The target is a GTP-binding protein from Vibrio, possibly a single domain of it: MIKDDRPFHPMRLWEACHQHLTKGVFRSKGFFWFPTRDDVSLLWSQANGNVGLEVTGFWRASVIEDESQNFTIEHKQRLQDKIDSVESRFGDRRCRLTVIGQENEVDNFIDALQACFLNEQELKQWRNGASFEDPWPNKATKLKQHLCY

The starting binder is a nanobody, numbered sequentially along its chain: QVQLVESGGGVVQPGRSLRLSCAASGSISSIDVMGWYRQAPGKQRELVASISTDDGSTNYADSVKGRFTISRDNSKNTMYLQMNSLKPEDTAVYYCYAFDLGDSDSDDEPVYKYWGQGTQVTVSS

The predicted pose of the binder on its target:
């Protein structure tokens, strides 16, 4: 189980999946976010060498900041209450991933995924407006893992 | 899961009126906000109007204030956009949308935003 409030570095995650997603990693599933797509919660689903990426919805921290929407006081309070209930530096943004497979290969993949989180310098750069290369599809599509199969 | 279906688009002359409808189905009791966006060719999608499902409060883009009226028929799960005094600048695809802000039993539930497929409105002589 991976639990972290940080986003994945989009290019590093792309490379990790190509390099460290081996046949002994049977399934992985959860949700996460990218700094390049910090408004949406992304669904991670992986089986049989295939990685699926879907938008599941929007982070409340993003929705409450949308000044084009004139939310009622009650709507804003509901959004804020949920944000406050989440232990995260980034509003309600966070990552939760479960990886299932053979012990050694799962451990290797988990270590590779944990190395994909933005480090403190990258977080500082992101807060200052730095852009990150993001190779992932923009639409909800399945992505095949080519290097492992 | 919420499905939104727009109707009422068409071609009209400047100064005329149209009424758009958006029928909602599915898990509609959880919807907190409904409204309309529009997108003209080559432009970004913009908010036109919204209505809160809890107290009926409304919000309008400055470009449509006084000409457009959003309303909701609670008994029919249908939202309307009355568009009066139409201008060529109102030409766009109009999309119905809805927010489910969530009060999920799970901390993992995000805010859900639903879109219709869009209906074309063309204002030309």
């Amino acid at each position: 189980m991976i639990k972290d409030d940080r986003p994945f570095h989009p290019m590093r995650l792309w490379e990790a999946c190509h390099q460290h997603l081996t046949k002994g990693v049977f399934r992985s599933k959860g949700f996460f976010w990218f700094p390049t797509r910090d408004d949406v919660s992304l669904l991670w689903s992986q089986a049989n060498g295939n990685v699926g990426l879907e938008v599941t919805g929007f982070w409340r921290a993003s929705v409450i900041e949308d000044e084009s929407q004139n939310f009622t006081i009650e709507h804003k309070q509901r959004l804020q209450d949920k944000i406050d209930s989440v232990e995260s530096r980034f509003g309600d943004r966070r990552c939760r991933l479960t990886v299932i497979g053979q012990e050694n290969e799962v451990d290797n993949f988990i270590d590779a995924l944990q190395a994909c989180f933005l480090n403190e310098q990258e977080l500082k750069q992101w807060r200052n407006g730095a852009s990150f290369e993001d190779p992932w599809p923009n639409k909800a599509t399945k992505l095949k893992q080519h290097l492992c199969y | 899961q919420v499905q939104l279906v727009e109707s009422g688009g068409g071609v009209v002359q400047p100064g005329r009126s149209l009424r758009l409808s958006c029928a909602a189905s599915g898990s509609i009791s959880s919807i907190d906000v409904m409204g309309w966006y529009r997108q003209a060719p080559g432009k970004q999608r913009e908010l036109v109007a919204s209505i809160s499902t809890d107290d009926g409060s409304t919000n309008y883009a400055d470009s449509v204030k006084g000409r457009f009226t959003i309303s909701r028929d609670n008994s029919k799960n249908t939202m309307y956009l009355q568009m009066n005094s139409l201008k060529p600048e109102d030409t766009a695809v109009y999309y119905c949308y809805a927010f489910d802000l969530g009060d999920s039993d799970s901390d993992d539930e995000p805010v859900y935003k639903y879109w219709g497929q869009g209906t074309q409105v063309t204002v030309s002589s």

Every structure and binding effect described here is predicted by computation, not measured.

## Variant 1: S104E

What does S104E, in the binder's CDR3 loop, do to binding?

Prediction: Binding is essentially unchanged, and the starting design remains the current lead. Ser104 only grazes the target's Lys82, and so does Glu104. The opposite charges could attract, but no salt bridge forms.

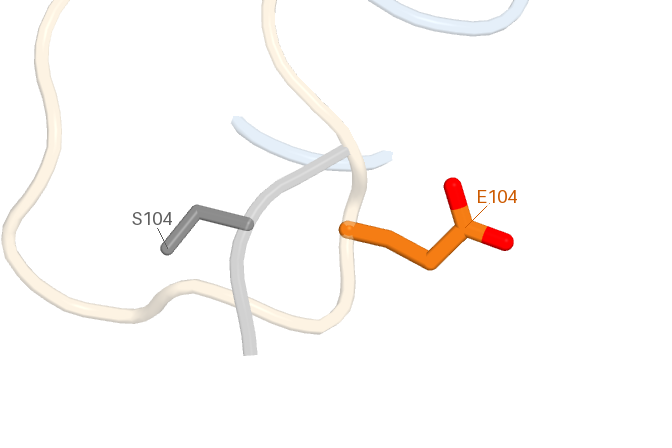
S104E, with the old binder overlaid on the new pose, the old side chain gray and the new one orange; target residues, blue elsewhere, are too distant to appear. Throughout, dashed lines are the polar contacts of just the one model drawn; the text counts only contacts that most of the models share.

## Variant 2: K113E

How does the CDR3 charge reversal K113E fare?

Prediction: Predicted binding is weaker, so the mutation is dropped. Both Lys113 and Glu113 rest against the target's Phe58, and the contacts do not explain the difference. An aromatic ring may simply be a better neighbor for lysine than for a carboxylate.

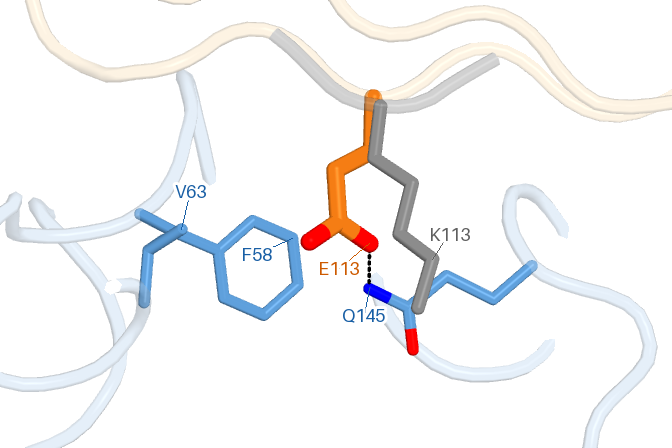
K113E with target residues Phe58, Val63 and Gln145.

## Variant 3: L101T + G102N + D103I

What happens when L101T + G102N + D103I rewrites a stretch of CDR3?

Prediction: The variant is far inferior by the score and is discarded. Leu101 lies against the target's Phe71, His75 and Leu79, while the smaller Thr101 keeps Phe71 and Leu79 and hydrogen-bonds to His75. Replacing residues that hardly touch the target, Asn102 adds a backbone hydrogen bond to Arg60, and Ile103 meets Arg78 and Leu79. However, the pose shifts, and the binder's Asp32 loses its salt bridge to Arg78. New contacts may not make up for disturbing the fit.

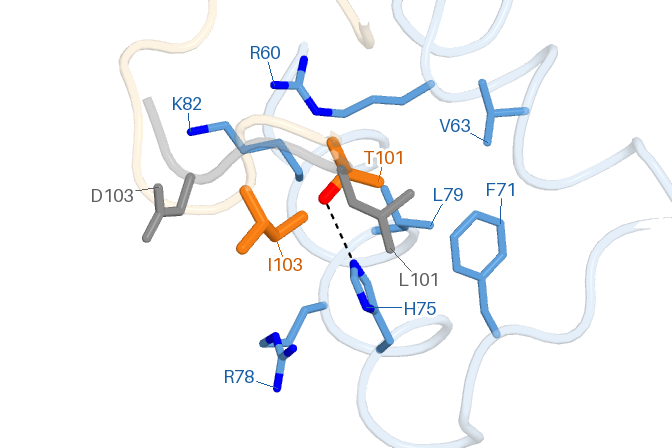
L101T and D103I with target residues including Arg60, Phe71, His75, Arg78 and Leu79.

## Variant 4: D55G

Does removing a CDR2 side chain with D55G matter?

Prediction: Predicted affinity stays about level, and the current lead stands. Asp55 only brushes the target's Thr72, and Gly55 makes no lasting contact, so there seems to be little to lose.

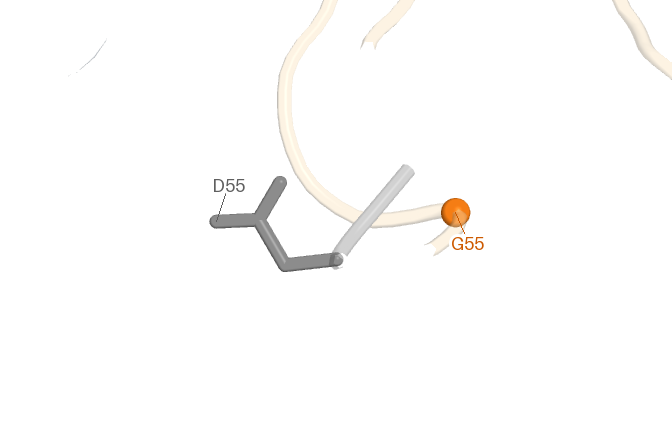
D55G, with the old binder overlaid on the new pose and no target residue near enough to draw.

## Variant 5: Y97H + L101K + S106K

How does CDR3 respond to Y97H + L101K + S106K?

Prediction: The combination is computed to be highly unfavorable and is not kept. In the current lead, Tyr97 hydrogen-bonds to the target's Gln69, Leu101 sits on a largely hydrophobic patch, and Ser106 skims Lys82. The variant has no reliable pose, so its contacts are unknown. Lysine at 101 would bring charge to that patch near Arg78, a plausible cost that cannot be separated from the other mutations.

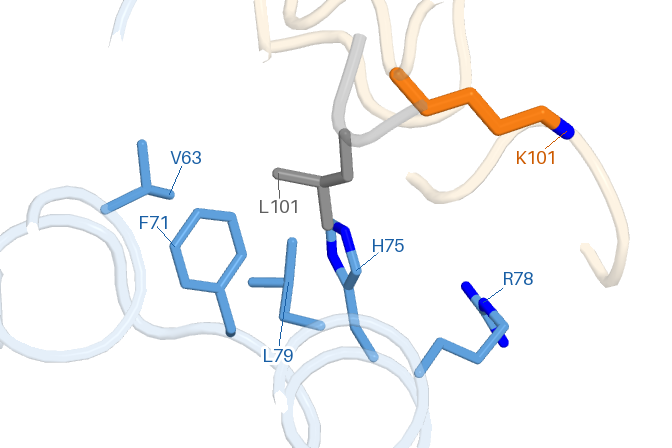
L101K with target residues Val63, Phe71, His75, Arg78 and Leu79.

## Variant 6: D107E

What comes of lengthening a CDR3 acid with D107E?

Prediction: The change is computed to be roughly neutral, and Asp107 stays. It forms a salt bridge with the target's Lys82 and a backbone hydrogen bond to Arg94, whereas Glu107 hardly reaches either. These bonds apparently contribute little, perhaps because water competes for them.

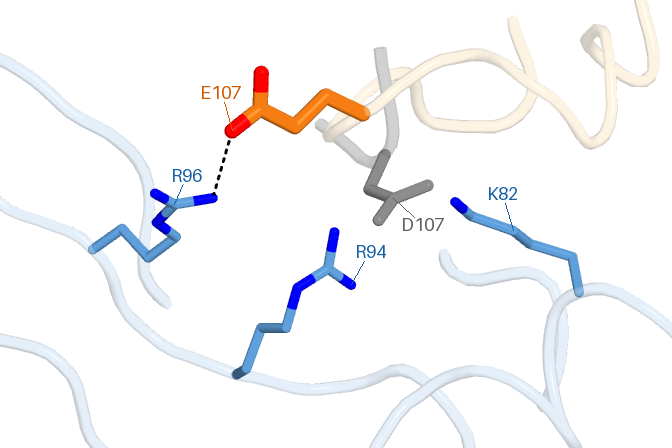
D107E with target residues Lys82, Arg94 and Arg96.

## Variant 7: D32N + S106L + D107R

What is the effect of D32N + S106L + D107R, spanning CDR1 and CDR3?

Prediction: Predicted affinity is lower, and the current lead is retained. Asn32 still touches the target's His75 but lacks Asp32's salt bridge to Arg78. Leu106, like serine, only grazes Lys82. Arg107 gives up the salt bridge to Lys82 and the bond to Arg94, making a backbone hydrogen bond to Lys82 instead. Since D107E loses that bridge harmlessly, likelier causes are the missing charge at 32 or the added positive charge near basic target residues.

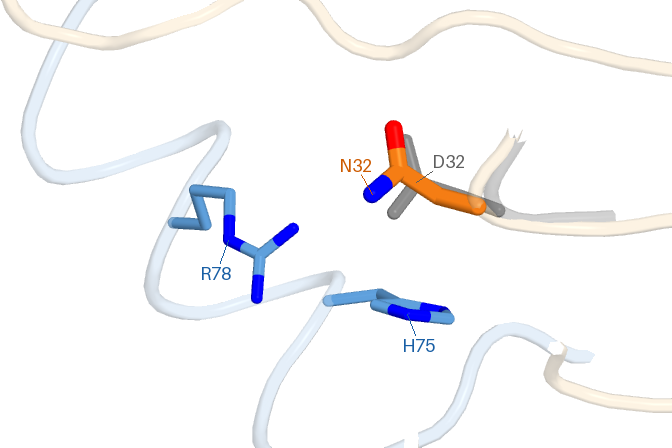
D32N with target residues His75 and Arg78.

## Variant 8: S52A + Y97S + F99L + L101H

Where does S52A + Y97S + F99L + L101H leave the binder?

Prediction: Predicted binding is much weaker, and none of these mutations is kept. Ser52 in CDR2 has little contact to lose, but Tyr97 bonds to the target's Gln69, Phe99 lies on Gln69 and Phe71, and Leu101 also meets Phe71. No dependable pose emerges. Altering these CDR3 neighbors together may undo their shared fit.

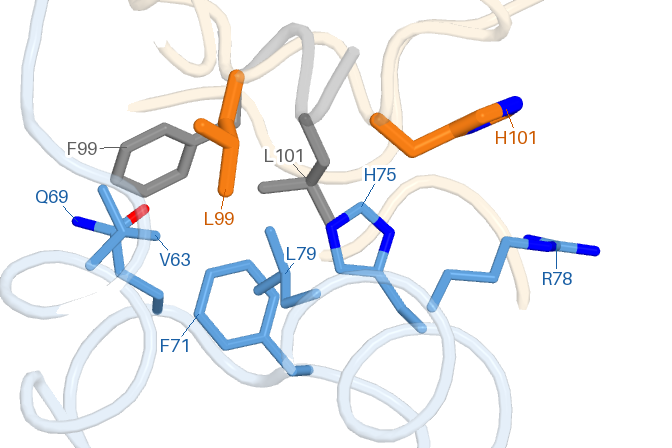
L101H and F99L with target residues including Gln69, Phe71, His75 and Leu79.

## Variant 9: F99M + S104E + S106D

What does F99M + S104E + S106D do in CDR3?

Prediction: This variant is superior by the score and becomes the current lead. Met99 keeps phenylalanine's contact with the target's Phe71 but leaves Gln69. Glu104 now lies near the like-charged Asp81, and Asp106, like serine, scarcely touches Lys82. These contacts offer no clear explanation. S104E alone is neutral, so flexible methionine or extra negative charge near Lys82 may help, but neither is tested separately.

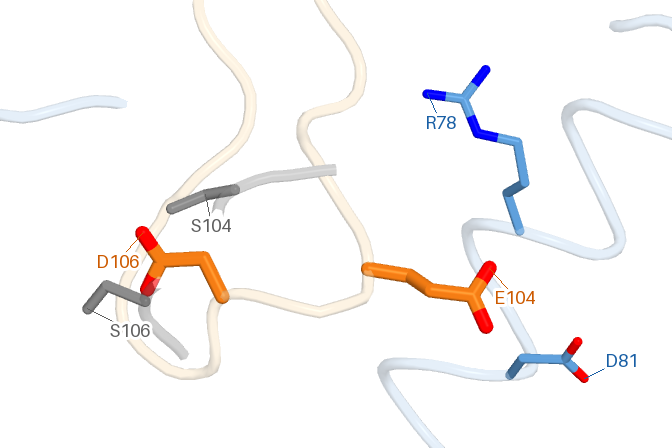
S104E and S106D, with the old binder overlaid on the new pose, beside target residues Arg78 and Asp81.

## Variant 10: P110F

How does P110F, further along CDR3, affect binding?

Prediction: Predicted binding is stronger, and Phe110 joins the current lead. Pro110 touches the target's strand residues Thr56 and Gly57. Phe110 keeps these and extends to Phe31, Ser41 and Trp59, while the binder's Tyr112 settles against Gly57. The binder's Asp108 loses its contact with Phe31 and its salt bridge to Arg94. Burying a large ring among aromatic neighbors probably outweighs those losses.

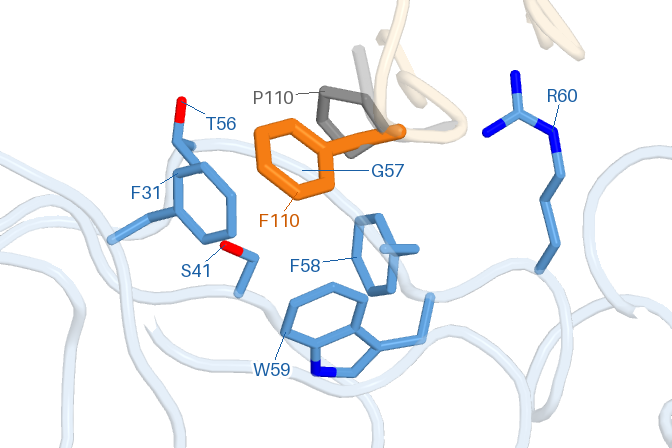
P110F with target residues including Phe31, Ser41, Thr56, Gly57 and Trp59.

## Variant 11: L101D

What follows when L101D places an acid in CDR3 near the target's Arg60?

Prediction: Predicted affinity is much lower, so Leu101 stays. Asp101 keeps the backbone hydrogen bond to Arg60 and the contact with Leu79, and it adds a salt bridge to Arg60 and a backbone bond to Lys82. But it no longer lies against His75, and the binder's Asp54 also leaves His75, pairing with Arg78. This single mutation suggests that salt bridges cannot replace leucine's nonpolar fit, consistent with the earlier polar replacements at 101.

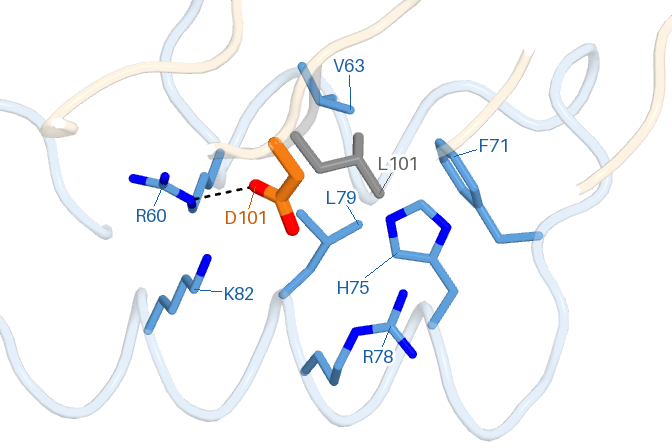
L101D with target residues including Arg60, His75, Leu79 and Lys82.

## Variant 12: D32E + Y97F + D108S + K113R

How does the binder take D32E + Y97F + D108S + K113R?

Prediction: The set is computed to be strongly unfavorable and is dropped. In the current lead, Asp32 pairs with the target's Arg78 and Lys113 rests on Phe58, while Tyr97 and Asp108 only skim Gln69 and Arg60. Without a trustworthy pose, the cause is unresolved. Preserving charge at 32 and 113 does not guarantee preserving the geometry.

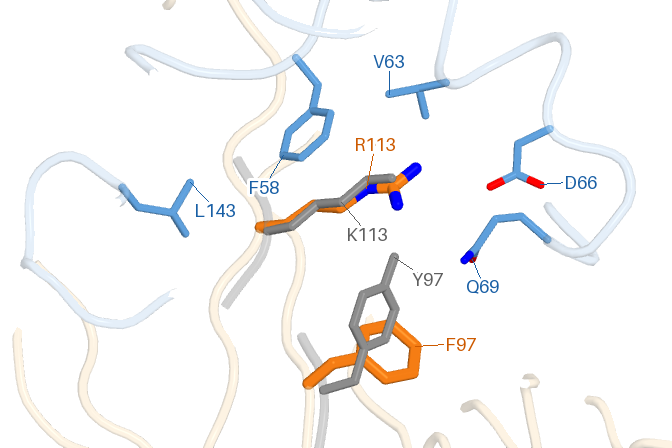
K113R and Y97F with target residues including Phe58, Val63, Asp66 and Gln69.

## Variant 13: D55E + V111I + K113S

What results from D55E + V111I + K113S, in CDR2 and CDR3?

Prediction: Much weaker predicted binding leaves the current lead in place. Asp55 is peripheral, but Val111 pairs backbone to backbone with the target's Phe58 and nestles against Phe58, Arg60 and Val63. Lys113 also covers Phe58. The variant's pose is too uncertain to read, though isoleucine could crowd this site and serine could leave the ring exposed.

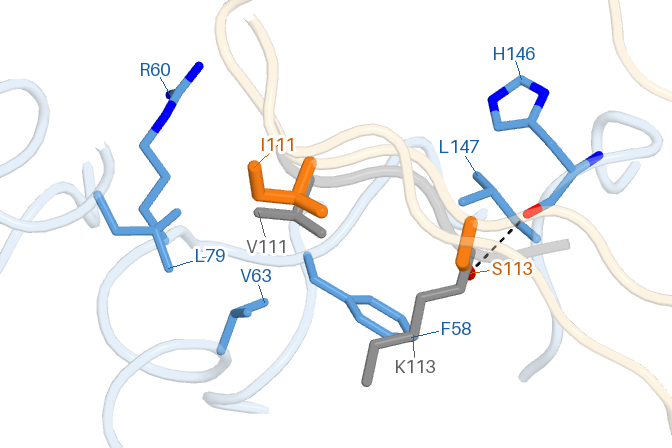
V111I and K113S with target residues including Phe58, Arg60 and Val63.

## Variant 14: S52A + L101S + E104R + F110Y

What does S52A + L101S + E104R + F110Y bring to CDR2 and CDR3?

Prediction: By the score it is greatly inferior, and it is set aside. Ser52 and Glu104 make only glancing contacts, whereas Leu101 lies on the target's His75 and Leu79, and Phe110 sits by Phe31 and Trp59. No convincing pose forms. Losing leucine is a likely contributor, given L101D, so tyrosine at 110 cannot be judged on its own.

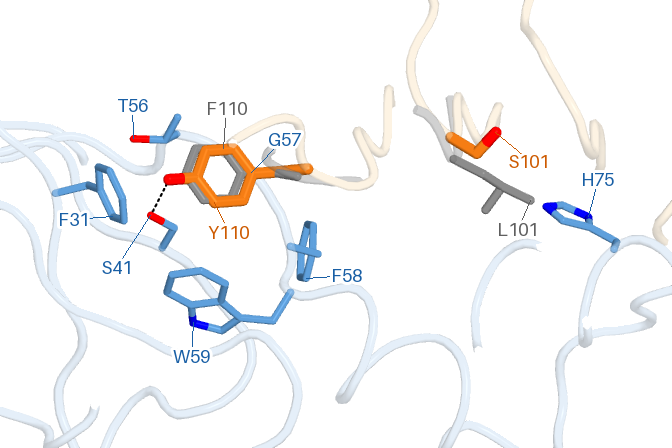
F110Y and L101S with target residues including Phe31, Trp59 and His75.

## Variant 15: S30R + V33I + D54S + S57T

How do CDR1 and CDR2 respond to S30R + V33I + D54S + S57T?

Prediction: Predicted affinity is higher, making this the current lead. Neither serine nor arginine at 30 holds a contact. Ile33 extends valine's contact with the target's Phe71 to His75, and Thr57 rests on Thr72, which serine only grazes. Ser54 gives up Asp54's hydrogen bonds to Thr72 and His75 but removes a negative charge beside Glu74, although the binder's Asp55 now approaches that residue. Snugger packing may explain the gain, but no single mutation can be credited.

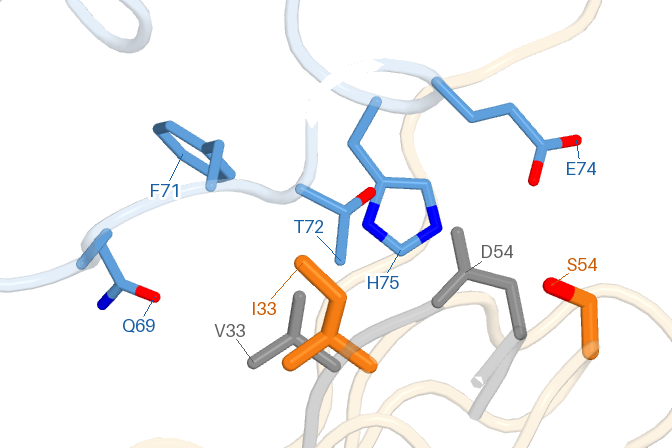
D54S and V33I with target residues including Phe71, Thr72, Glu74 and His75.

## What the predictions favor

The best design overall is variant 15, whose predicted binding is far stronger than the starting design's. It carries S30R + V33I + D54S + S57T + F99M + S104E + S106D + P110F: QVQLVESGGGVVQPGRSLRLSCAASGSISRIDIMGWYRQAPGKQRELVASISTSDGTTNYADSVKGRFTISRDNSKNTMYLQMNSLKPEDTAVYYCYAMDLGDEDDDDEFVYKYWGQGTQVTVSS

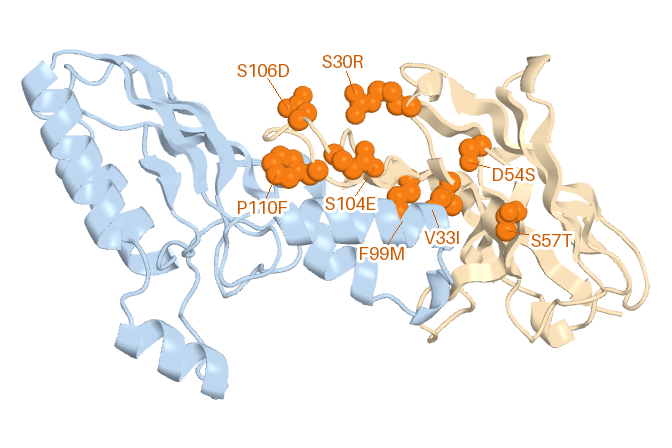
The final complex, with the target pale blue, the binder pale orange and side chains that differ from the start as orange spheres.

The predictions favor nonpolar contact with two target surfaces. On the helical surface, binder residues Ile33, Met99 and Leu101 cover Phe71, His75 and Leu79. Along the target's strands, the binder's Phe110 reaches Phe31 and Trp59, Val111 pairs with the backbone of Phe58, and Lys113 lies against its ring. The best-supported choices, each tested by a single mutation, are leucine at 101, phenylalanine at 110 and lysine at 113.

Polar contacts surround this core. The binder's Tyr37 and Asn59 hydrogen-bond to the target's Ser68 to Asn70 stretch, Asp32 and Glu104 pair with Arg78, and Asp107 pairs with Arg94. Binder positions 55, 104 and 107 each tolerate the single mutation tried there.

The predictions argue against polar or charged residues at 101, an acid at 113, and trading nonpolar fit for salt bridges. Changes to Asp32, Tyr97 and Val111 also warrant caution, although they appear only in unfavorable combinations and are never tested alone.